How does a binder get a grip on a surface where acidic side chains sit right beside greasy ones? That was the problem posed by this site on bacterial L-ectoine synthase, a patch of strands and loops with several carboxylates, an arginine and a phenylalanine. Burying a polar group costs it its water, and something has to make up for that loss.

The target sequence was: MIVSHVDNIKGTDADASGPGWRSLRFGLKSDKLGFTMTETTIDAGVDHILWYKHHIEAVYVISGEGEIENFETGEIHPIKPGSFYALNDNDRHRFASFTEMKLICTFDPPLSGRETHDEDRSYLPDL

The starting binder, a nanobody, was: DVQLVESGGGLVQPGGSLRLSCAASESVSSRFLWAWYRQGPGEQRELVAVIAAKDTIYYADSVKGRFTISRDNAKNMVYLLMSNLRPEDTAVYYCNRGLTDPWGQGTQVTVSS

Structure prediction before any mutation:
């Protein structure tokens, strides 16, 4: 059994950040959980193209508003509290936030804890 | 590279109006999020208005009902119409595409009597 709290991981290797986002990660690869779950905070006004080649990601929106675009089809879906989406085909996508957002994200396989923008993504966000 | 030029700022009395303009070197079409931000002295830059895909619009609570964002794709322009201005709206205003570099130099808005 693993029991933790965000206060226990802030300031550790499980507390990752980059331009416009911060991710508090539970269940790194070393924990043998089989997945990672994060609490992710997104600043207002983010617009990133992302592609996780090595993970399936599922997302549940706790708070805030934005949209997600399937980059290959151009379909755009609004997201709001209670929205769910999953990138089950390693989908290349665009994520945009209209407000600060808080998300619960899961990754399969789990994150190693060494990921950065350059290391855990196949594309950098458009700069 | 996107090049951004903000304009339309100035000194205005409380209750007054200004229209800010943002000239962009690339399309301001509905596929990209465009936003206005502002930064007061010693403060962090904050988002005030968004226009995004399919002209989805969002306003920060502090400006809702007073500010209007719009864009003109034919002219590659993004606008911010500010009305009923208050001293706390005093800031340098910036437009930007999705929190990406580069940023323009901004346009100063000063609200005082």
């Amino acid at each position: 059994m693993i029991v933790s709290h965000v206060d226990n991981i802030k300031g550790t290797d499980a507390d990752a950040s980059g331009p416009g986002w911060r991710s508090l990660r539970f269940g790194l690869k070393s924990d043998k959980l089989g997945f990672t779950m994060t609490e992710t905070t997104i600043d207002a006004g983010v617009d990133h193209i992302l592609w996780y080649k090595h993970h399936i990601e599922a997302v549940y929106v706790i708070s805030g508003e934005g949209e997600i675009e399937n980059f290959e089809t151009g379909e755009i879906h609004p997201i709001k509290p209670g929205s769910f989406y999953a990138l089950n085909d390693n989908d290349r996508h665009r994520f945009a936030s209209f407000t600060e957002m808080k998300l619960i994200c899961t990754f399969d396989p789990p994150l190693s804890g060494r990921e950065t923008h350059d290391e855990d993504r196949s594309y950098l966000p458009d700069l | 590279d996107v090049q951004l030029v903000e304009s339309g700022g100035g000194l205005v009395q409380p209750g007054g109006s200004l229209r800010l303009s943002c000239a962009a070197s690339e399309s301001v079409s509905s596929r990209f999020l465009w936003a206005w931000y502002r930064q007061g002295p010693g403060e962090q830059r904050e988002l005030v208005a968004v226009i995004a895909a399919k002209d989805t619009i969002y306003y920060a609570d502090s400006v809702k009902g007073r500010f209007t964002i719009s864009r003109d794709n034919a002219k590659n322009m993004v606008y911010l119409l500010m009305s009923n201005l208050r001293p706390e709206d005093t800031a340098v205003y910036y437009c930007n595409r999705g929190l990406t570099d580069p940023w323009g130099q901004g346009t100063q808005v000063t609200v005082s009597s």

Residues are numbered sequentially along each chain, not by an antibody scheme. Nothing was tested at the bench, so all the structures and binding effects that follow are a model's predictions.

At the outset, the binder's CDR1 placed R31 in a salt bridge with target E69, though also near the like charge of target R94. Binder L33 lay against target G45, D47 and F98, with a backbone hydrogen bond to D47. From CDR2, A52, T56 and Y58 gathered around target F98, and Y58 also reached T99. Framework residue L47 rested on target A44. In CDR3, L99 touched target G45 and V46 and bonded to G45, backbone to backbone. Each step made one or two substitutions in the binder and was compared with the best design so far.

The first step, G98N in CDR3, was predicted to improve binding. The glycine had only brushed target G45, V46 and D47, whereas the asparagine settled against D47 and hydrogen-bonded to its backbone. A small amide suits an exposed strand backbone, which probably explains part of the gain. Elsewhere, binder K54 found the backbone of target G74, binder T56 gained a hydrogen bond and packing with target E67, and binder L99 let go of V46. N98 was carried forward.

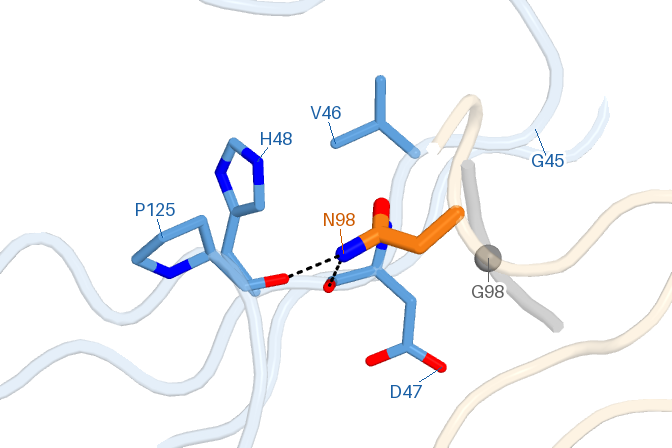
G98N beside target G45, V46 and D47, with the old residue in gray, the new one in orange and the target's residues in blue. Each close-up shows one of several predicted models, with close polar atoms joined by dashes; a bond that most other predictions lack is treated as absent in the text.

Next came Y58W in CDR2 with L99F in CDR3, a pair computed to be strongly unfavorable. The tyrosine had covered target F98 and T99, and the leucine had rested on target G45. With both enlarged, the model could no longer place the binder with confidence. Crowding was a plausible cause, but neither substitution could be blamed individually.

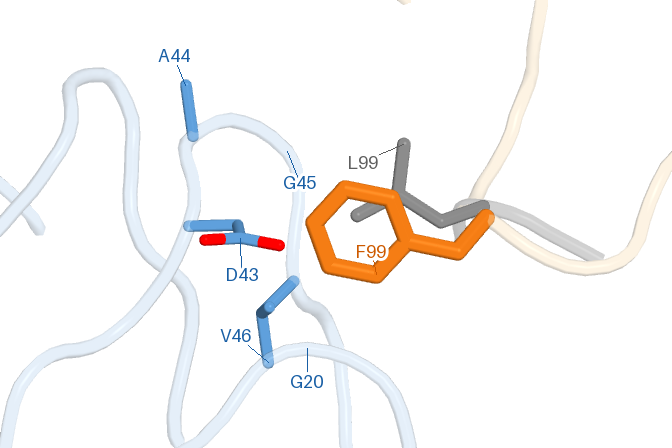
L99F near target D43, A44, G45 and V46.

L99N, made alone, was computed to be favorable. Where the leucine had simply leaned on target G45, the asparagine hydrogen-bonded to the backbone of target A44, and its own backbone paired with that of G45. Alanine and glycine offer little side chain to pack against but leave their peptide groups accessible, so a polar partner seemed the better match. This became the best design so far.

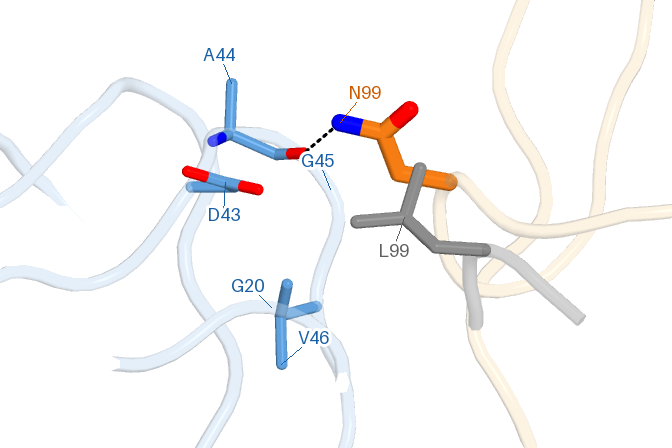
L99N alongside target D43, A44 and G45.

Combining F32V in CDR1 with Y58V was predicted to impair binding severely, and it left no reliable pose. Binder F32 had hardly met target D47, while Y58 had made real contact with target F98 and T99. A valine would struggle to span that distance, although F32 might also have been supporting its own loop. Both aromatics stayed.

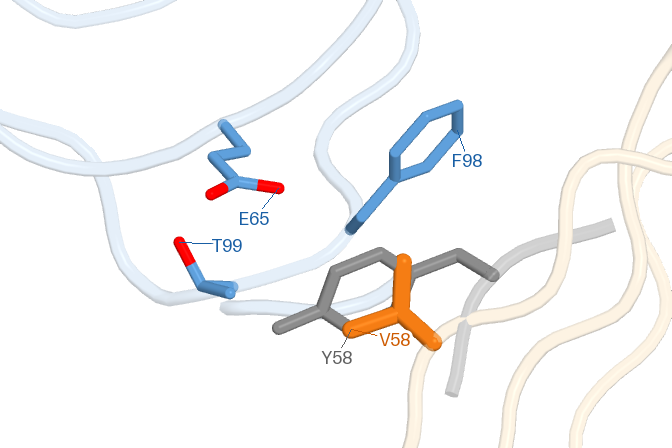
Y58V with target E65, F98 and T99.

The following step, N99I, was computed to be unfavorable. Isoleucine kept the backbone pairing with target G45 and packed against D43, G45 and V46, but it could not make the asparagine's hydrogen bond to A44. Binder A52 and T100 picked up contacts with target F98 and P19, respectively, while binder T56 lost its packing on target E67. Extra nonpolar contact apparently did not repay a well-placed hydrogen bond, and N99 remained.

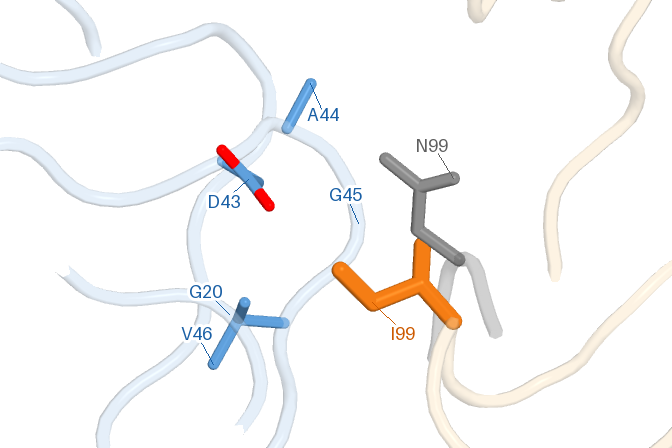
N99I against target D43, A44, G45 and V46.

In CDR2, A53K together with T56I was predicted to impair binding greatly. The alanine had sat at the fringe of target E67, E69, I76 and R94, and the threonine had hydrogen-bonded to E67 while touching E67 and F98. The variant had no trustworthy placement. Isoleucine lacks the hydroxyl for that bond, and lysine might have been cramped or repelled by R94, but the two effects could not be separated.

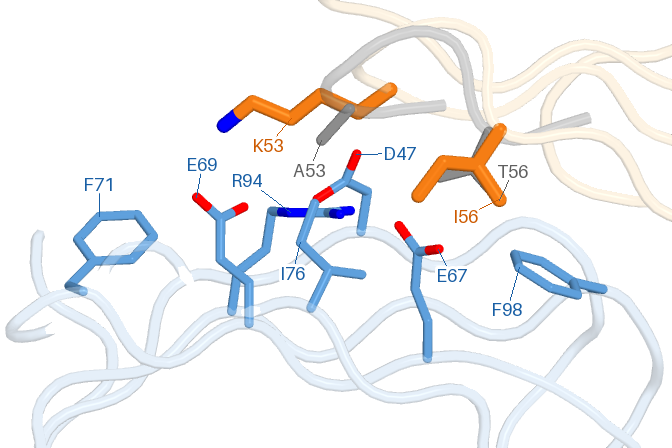
A53K and T56I among target E67, E69, I76, R94 and F98.

V50S, also in CDR2, was computed to be unfavorable. The valine had packed against the ring of target F98, and the serine only grazed it. With no other change in contacts, the likely reading was simple: a smaller, polar side chain gave up useful hydrophobic burial. The valine was retained.

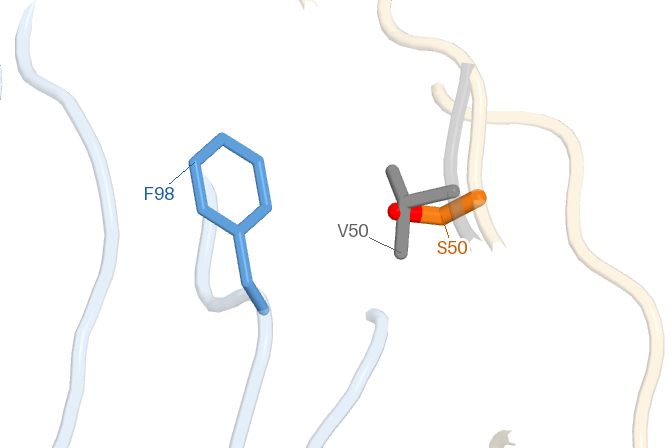
V50S next to target F98.

For R31H with L33H in CDR1, the prediction was a large impairment of binding, with no confident arrangement of the complex. By this point binder R31 lay against target F71 and D126, and binder L33 packed on target G45 and D47, with a backbone hydrogen bond to D47. A flat, polar imidazole may have fitted poorly in the leucine's place, though this pair did not isolate that effect.

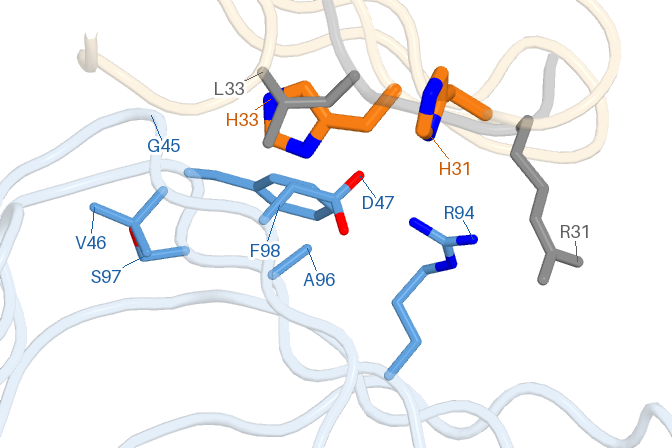
L33H and R31H near target G45, D47, R94 and F98.

R31S with F32Y, in the same loop, was predicted to improve binding. The arginine's contacts with target F71 and D126 gave way to a backbone hydrogen bond between the serine and target R94. The tyrosine, like the phenylalanine before it, scarcely reached target D47. Removing a long cation may have eased the approach to R94, but the credit belonged to the pair, and both were kept.

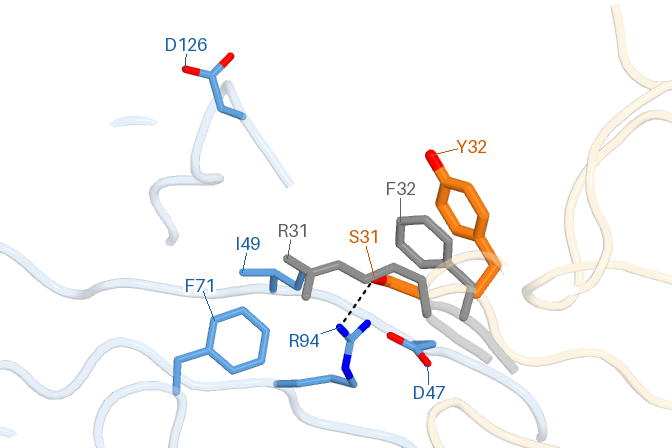
R31S and F32Y with target D47, F71, R94 and D126.

Back in CDR2, A53S plus K54Y was computed to be highly unfavorable, and the binder's position became uncertain. The alanine had been touching target R94. The lysine had formed a salt bridge with target E69, hydrogen-bonded to the backbone of G74 and lain along I76. Losing that charge was an obvious suspect, though the serine could also have contributed.

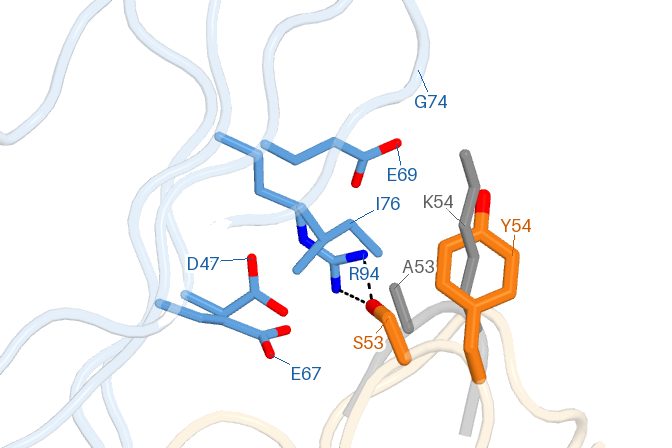
K54Y and A53S around target E69, G74, I76 and R94.

K54Y on its own was predicted to impair binding, though less drastically. The tyrosine packed on target E69 and I76 and hydrogen-bonded to E69, but the salt bridge and the bond to G74 were gone. Lysine offers both a hydrocarbon stem for the isoleucine and a charged tip for the glutamate, and a neutral phenol seemed an incomplete replacement. K54 stayed.

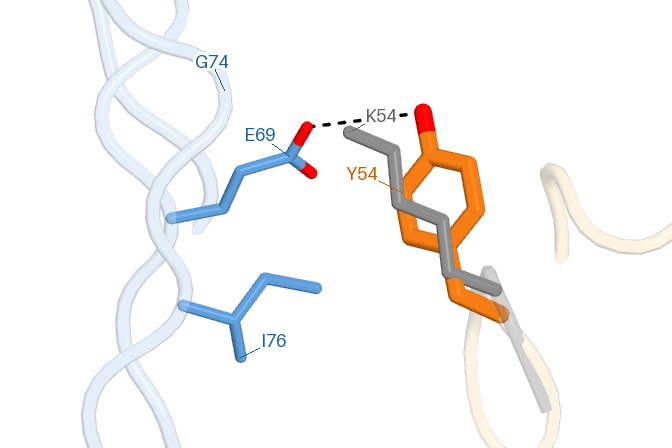
K54Y beside target E69, G74 and I76.

Pairing S31Q with T56Y was computed to be very unfavorable. The serine had made the backbone bond to target R94, and the threonine had bridged target E67 and F98. Both replacements were larger, and no dependable pose emerged. As in the earlier pair containing T56I, losing the compact threonine might have mattered, but it was never changed alone.

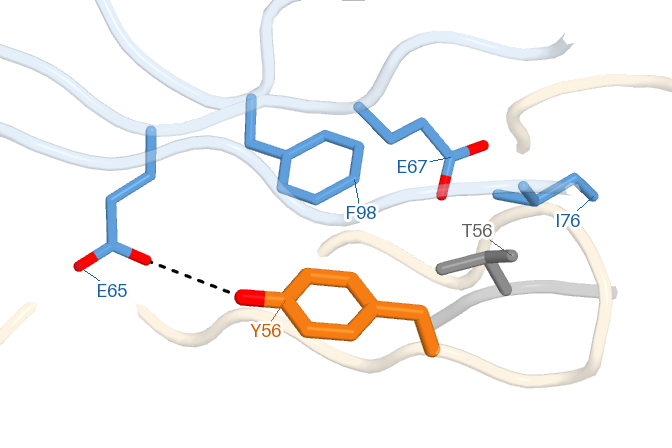
T56Y near target E65, E67, I76 and F98.

A52T with A53S was computed to be favorable, although the contacts at those positions did not explain why. The threonine remained only marginally in touch with target E67 and F98, and the serine gave up the alanine's contact with target R94. The gains appeared in CDR1, where binder Y32 now packed on target D47 and R94 and hydrogen-bonded to E67. Meanwhile, binder S31 lost its bond to R94, and binder L33 withdrew from target D47 and F98. The pair may have acted indirectly by shifting how the loops sat, and it joined the best design so far.

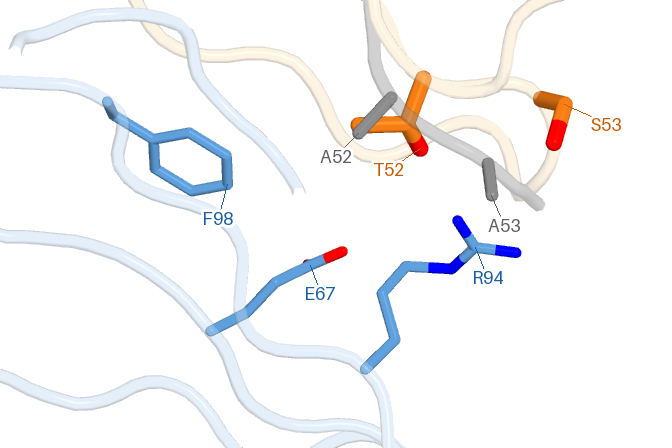
A52T and A53S with target E67, R94 and F98.

Tried again in this new background, K54Y was predicted to impair binding sharply. The lysine had still held its salt bridge to target E69 and its contact with I76, and this time the tyrosine variant could not be confidently placed at all. The result strengthened the case for a positive charge here, and showed that the cost of a substitution can depend on its neighbors.

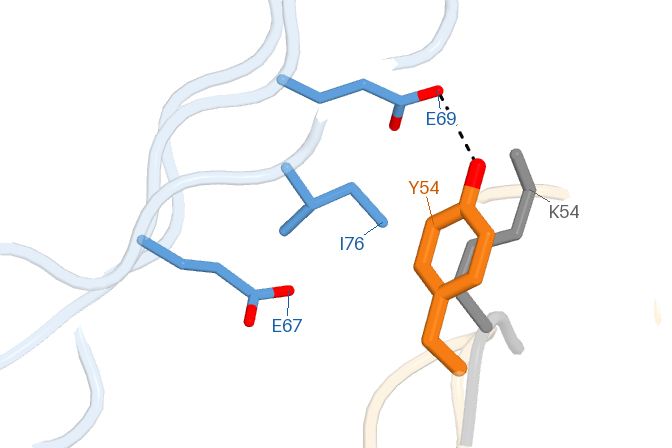
K54Y among target E67, E69 and I76.

D55G, one position along, was computed to be essentially neutral. Neither the aspartate nor the glycine kept up any contact with the target, so there was little at the interface to gain or lose. The design kept D55.

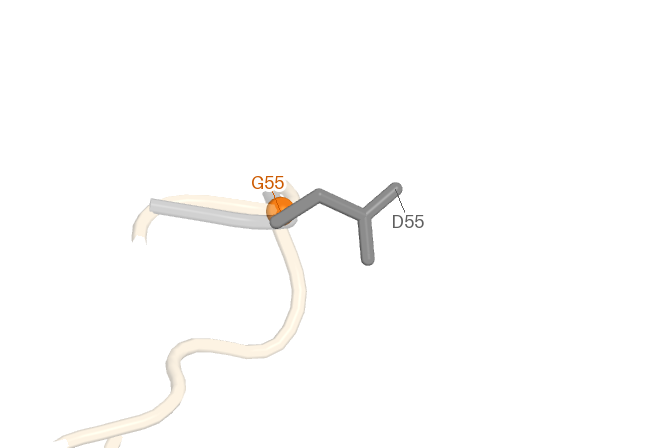
D55G, with no target residue close enough to be drawn.

A large impairment of binding was predicted for Y32R with N99Y. The arginine formed a salt bridge with target D126, abandoning the tyrosine's contacts with D47, E67 and R94. The new tyrosine at 99 spread over target P19, G20, D43 and V46 and hydrogen-bonded to D43, but the backbone bonds to A44 and G45 vanished. Binder N98 lost its bond to target D47 as well, and binder L47 left F98. New contacts from binder L33, Y37 and T52 did not compensate, suggesting that the displaced interactions were worth more than their replacements.

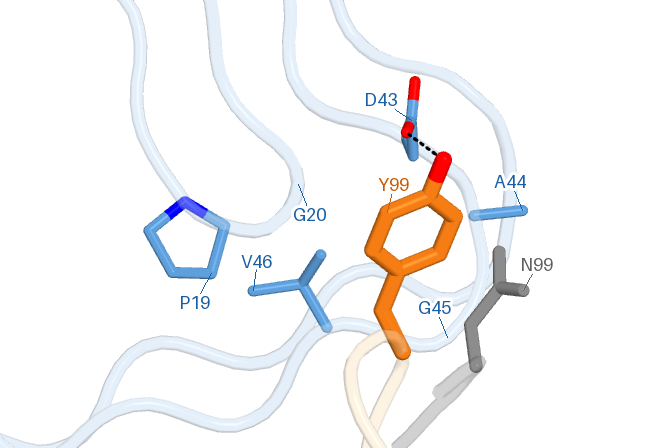
N99Y with target P19, G20, D43, A44, G45 and V46.

Y32A with L33K was computed to be strongly unfavorable and gave no convincing pose. Alanine removed the ring that had lain on target D47 and R94, along with the hydroxyl available to E67. Lysine introduced a charge where leucine had packed on target G45. Either could have done the damage, and neither was kept.

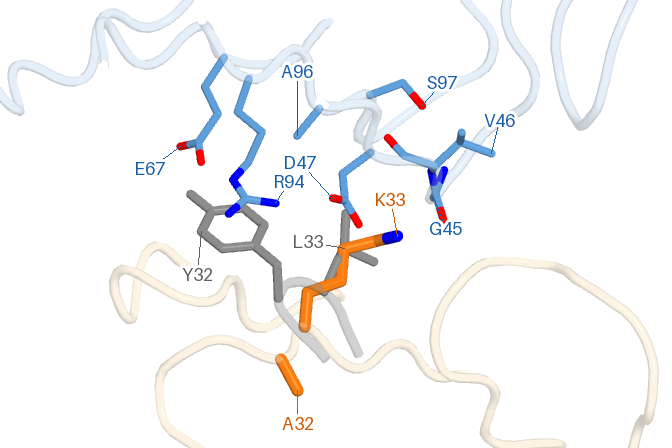
L33K and Y32A laid onto the earlier design's pose, near target G45, D47, E67 and R94.

S29F in CDR1 was predicted to impair binding, even though neither side chain made steady contact with the target. Binder Y32 lost its hold on target E67 and R94, and binder L47 lost target F98, while binder L33 and T52 gained packing on D47 and F98, respectively. The bulky ring may have disturbed the loop that presented Y32. The serine stayed.

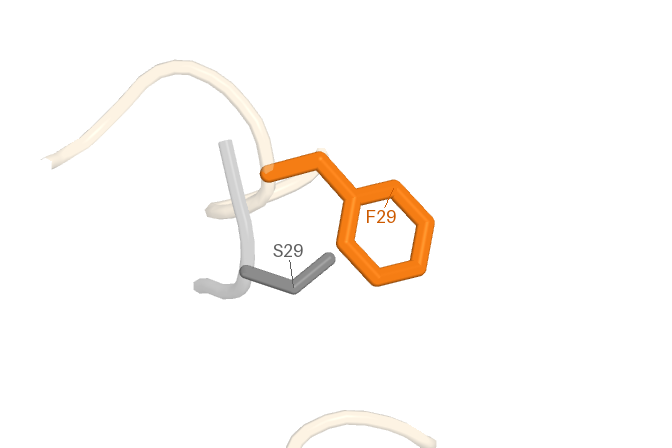
S29F, with the old binder laid onto the new pose and no target residue close enough to be drawn.

The best design overall was therefore the one reached with A52T and A53S, which also carried R31S, F32Y, G98N and L99N. It was predicted to bind far better than the starting nanobody, with a confidently modelled interface.

Its sequence was: DVQLVESGGGLVQPGGSLRLSCAASESVSSSYLWAWYRQGPGEQRELVAVITSKDTIYYADSVKGRFTISRDNAKNMVYLLMSNLRPEDTAVYYCNRNNTDPWGQGTQVTVSS

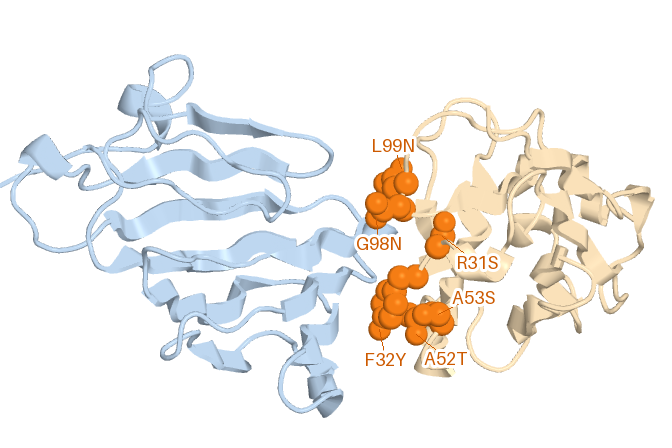
The whole final complex, with the target in pale blue, the binder in pale orange and the side chains that differ from the start as orange spheres.

So what did this target want from a binder? Along its backbone at A44, G45 and D47, the predictions favored small hydrogen-bonding side chains, namely asparagines at binder positions 98 and 99, with binder L33 resting on G45. Around target F98, they favored nonpolar cover, supplied by binder L47, V50, T56 and Y58. The acidic residues were met by polar groups: binder K54 paired with target E69 while lying on I76, and binder T56 and Y32 hydrogen-bonded to target E67, with the Y32 ring against D47 and R94.

The predictions argued against trading the amide at binder position 99 for hydrophobic bulk, shrinking V50 to serine, replacing K54 with a neutral aromatic, or putting a large ring at position 29. Changes to L33, T56 and Y58 also fared badly, but always in pairs, so those warnings were less certain. Overall, the model favored matching each part of the site with the appropriate chemistry over simply covering more of it.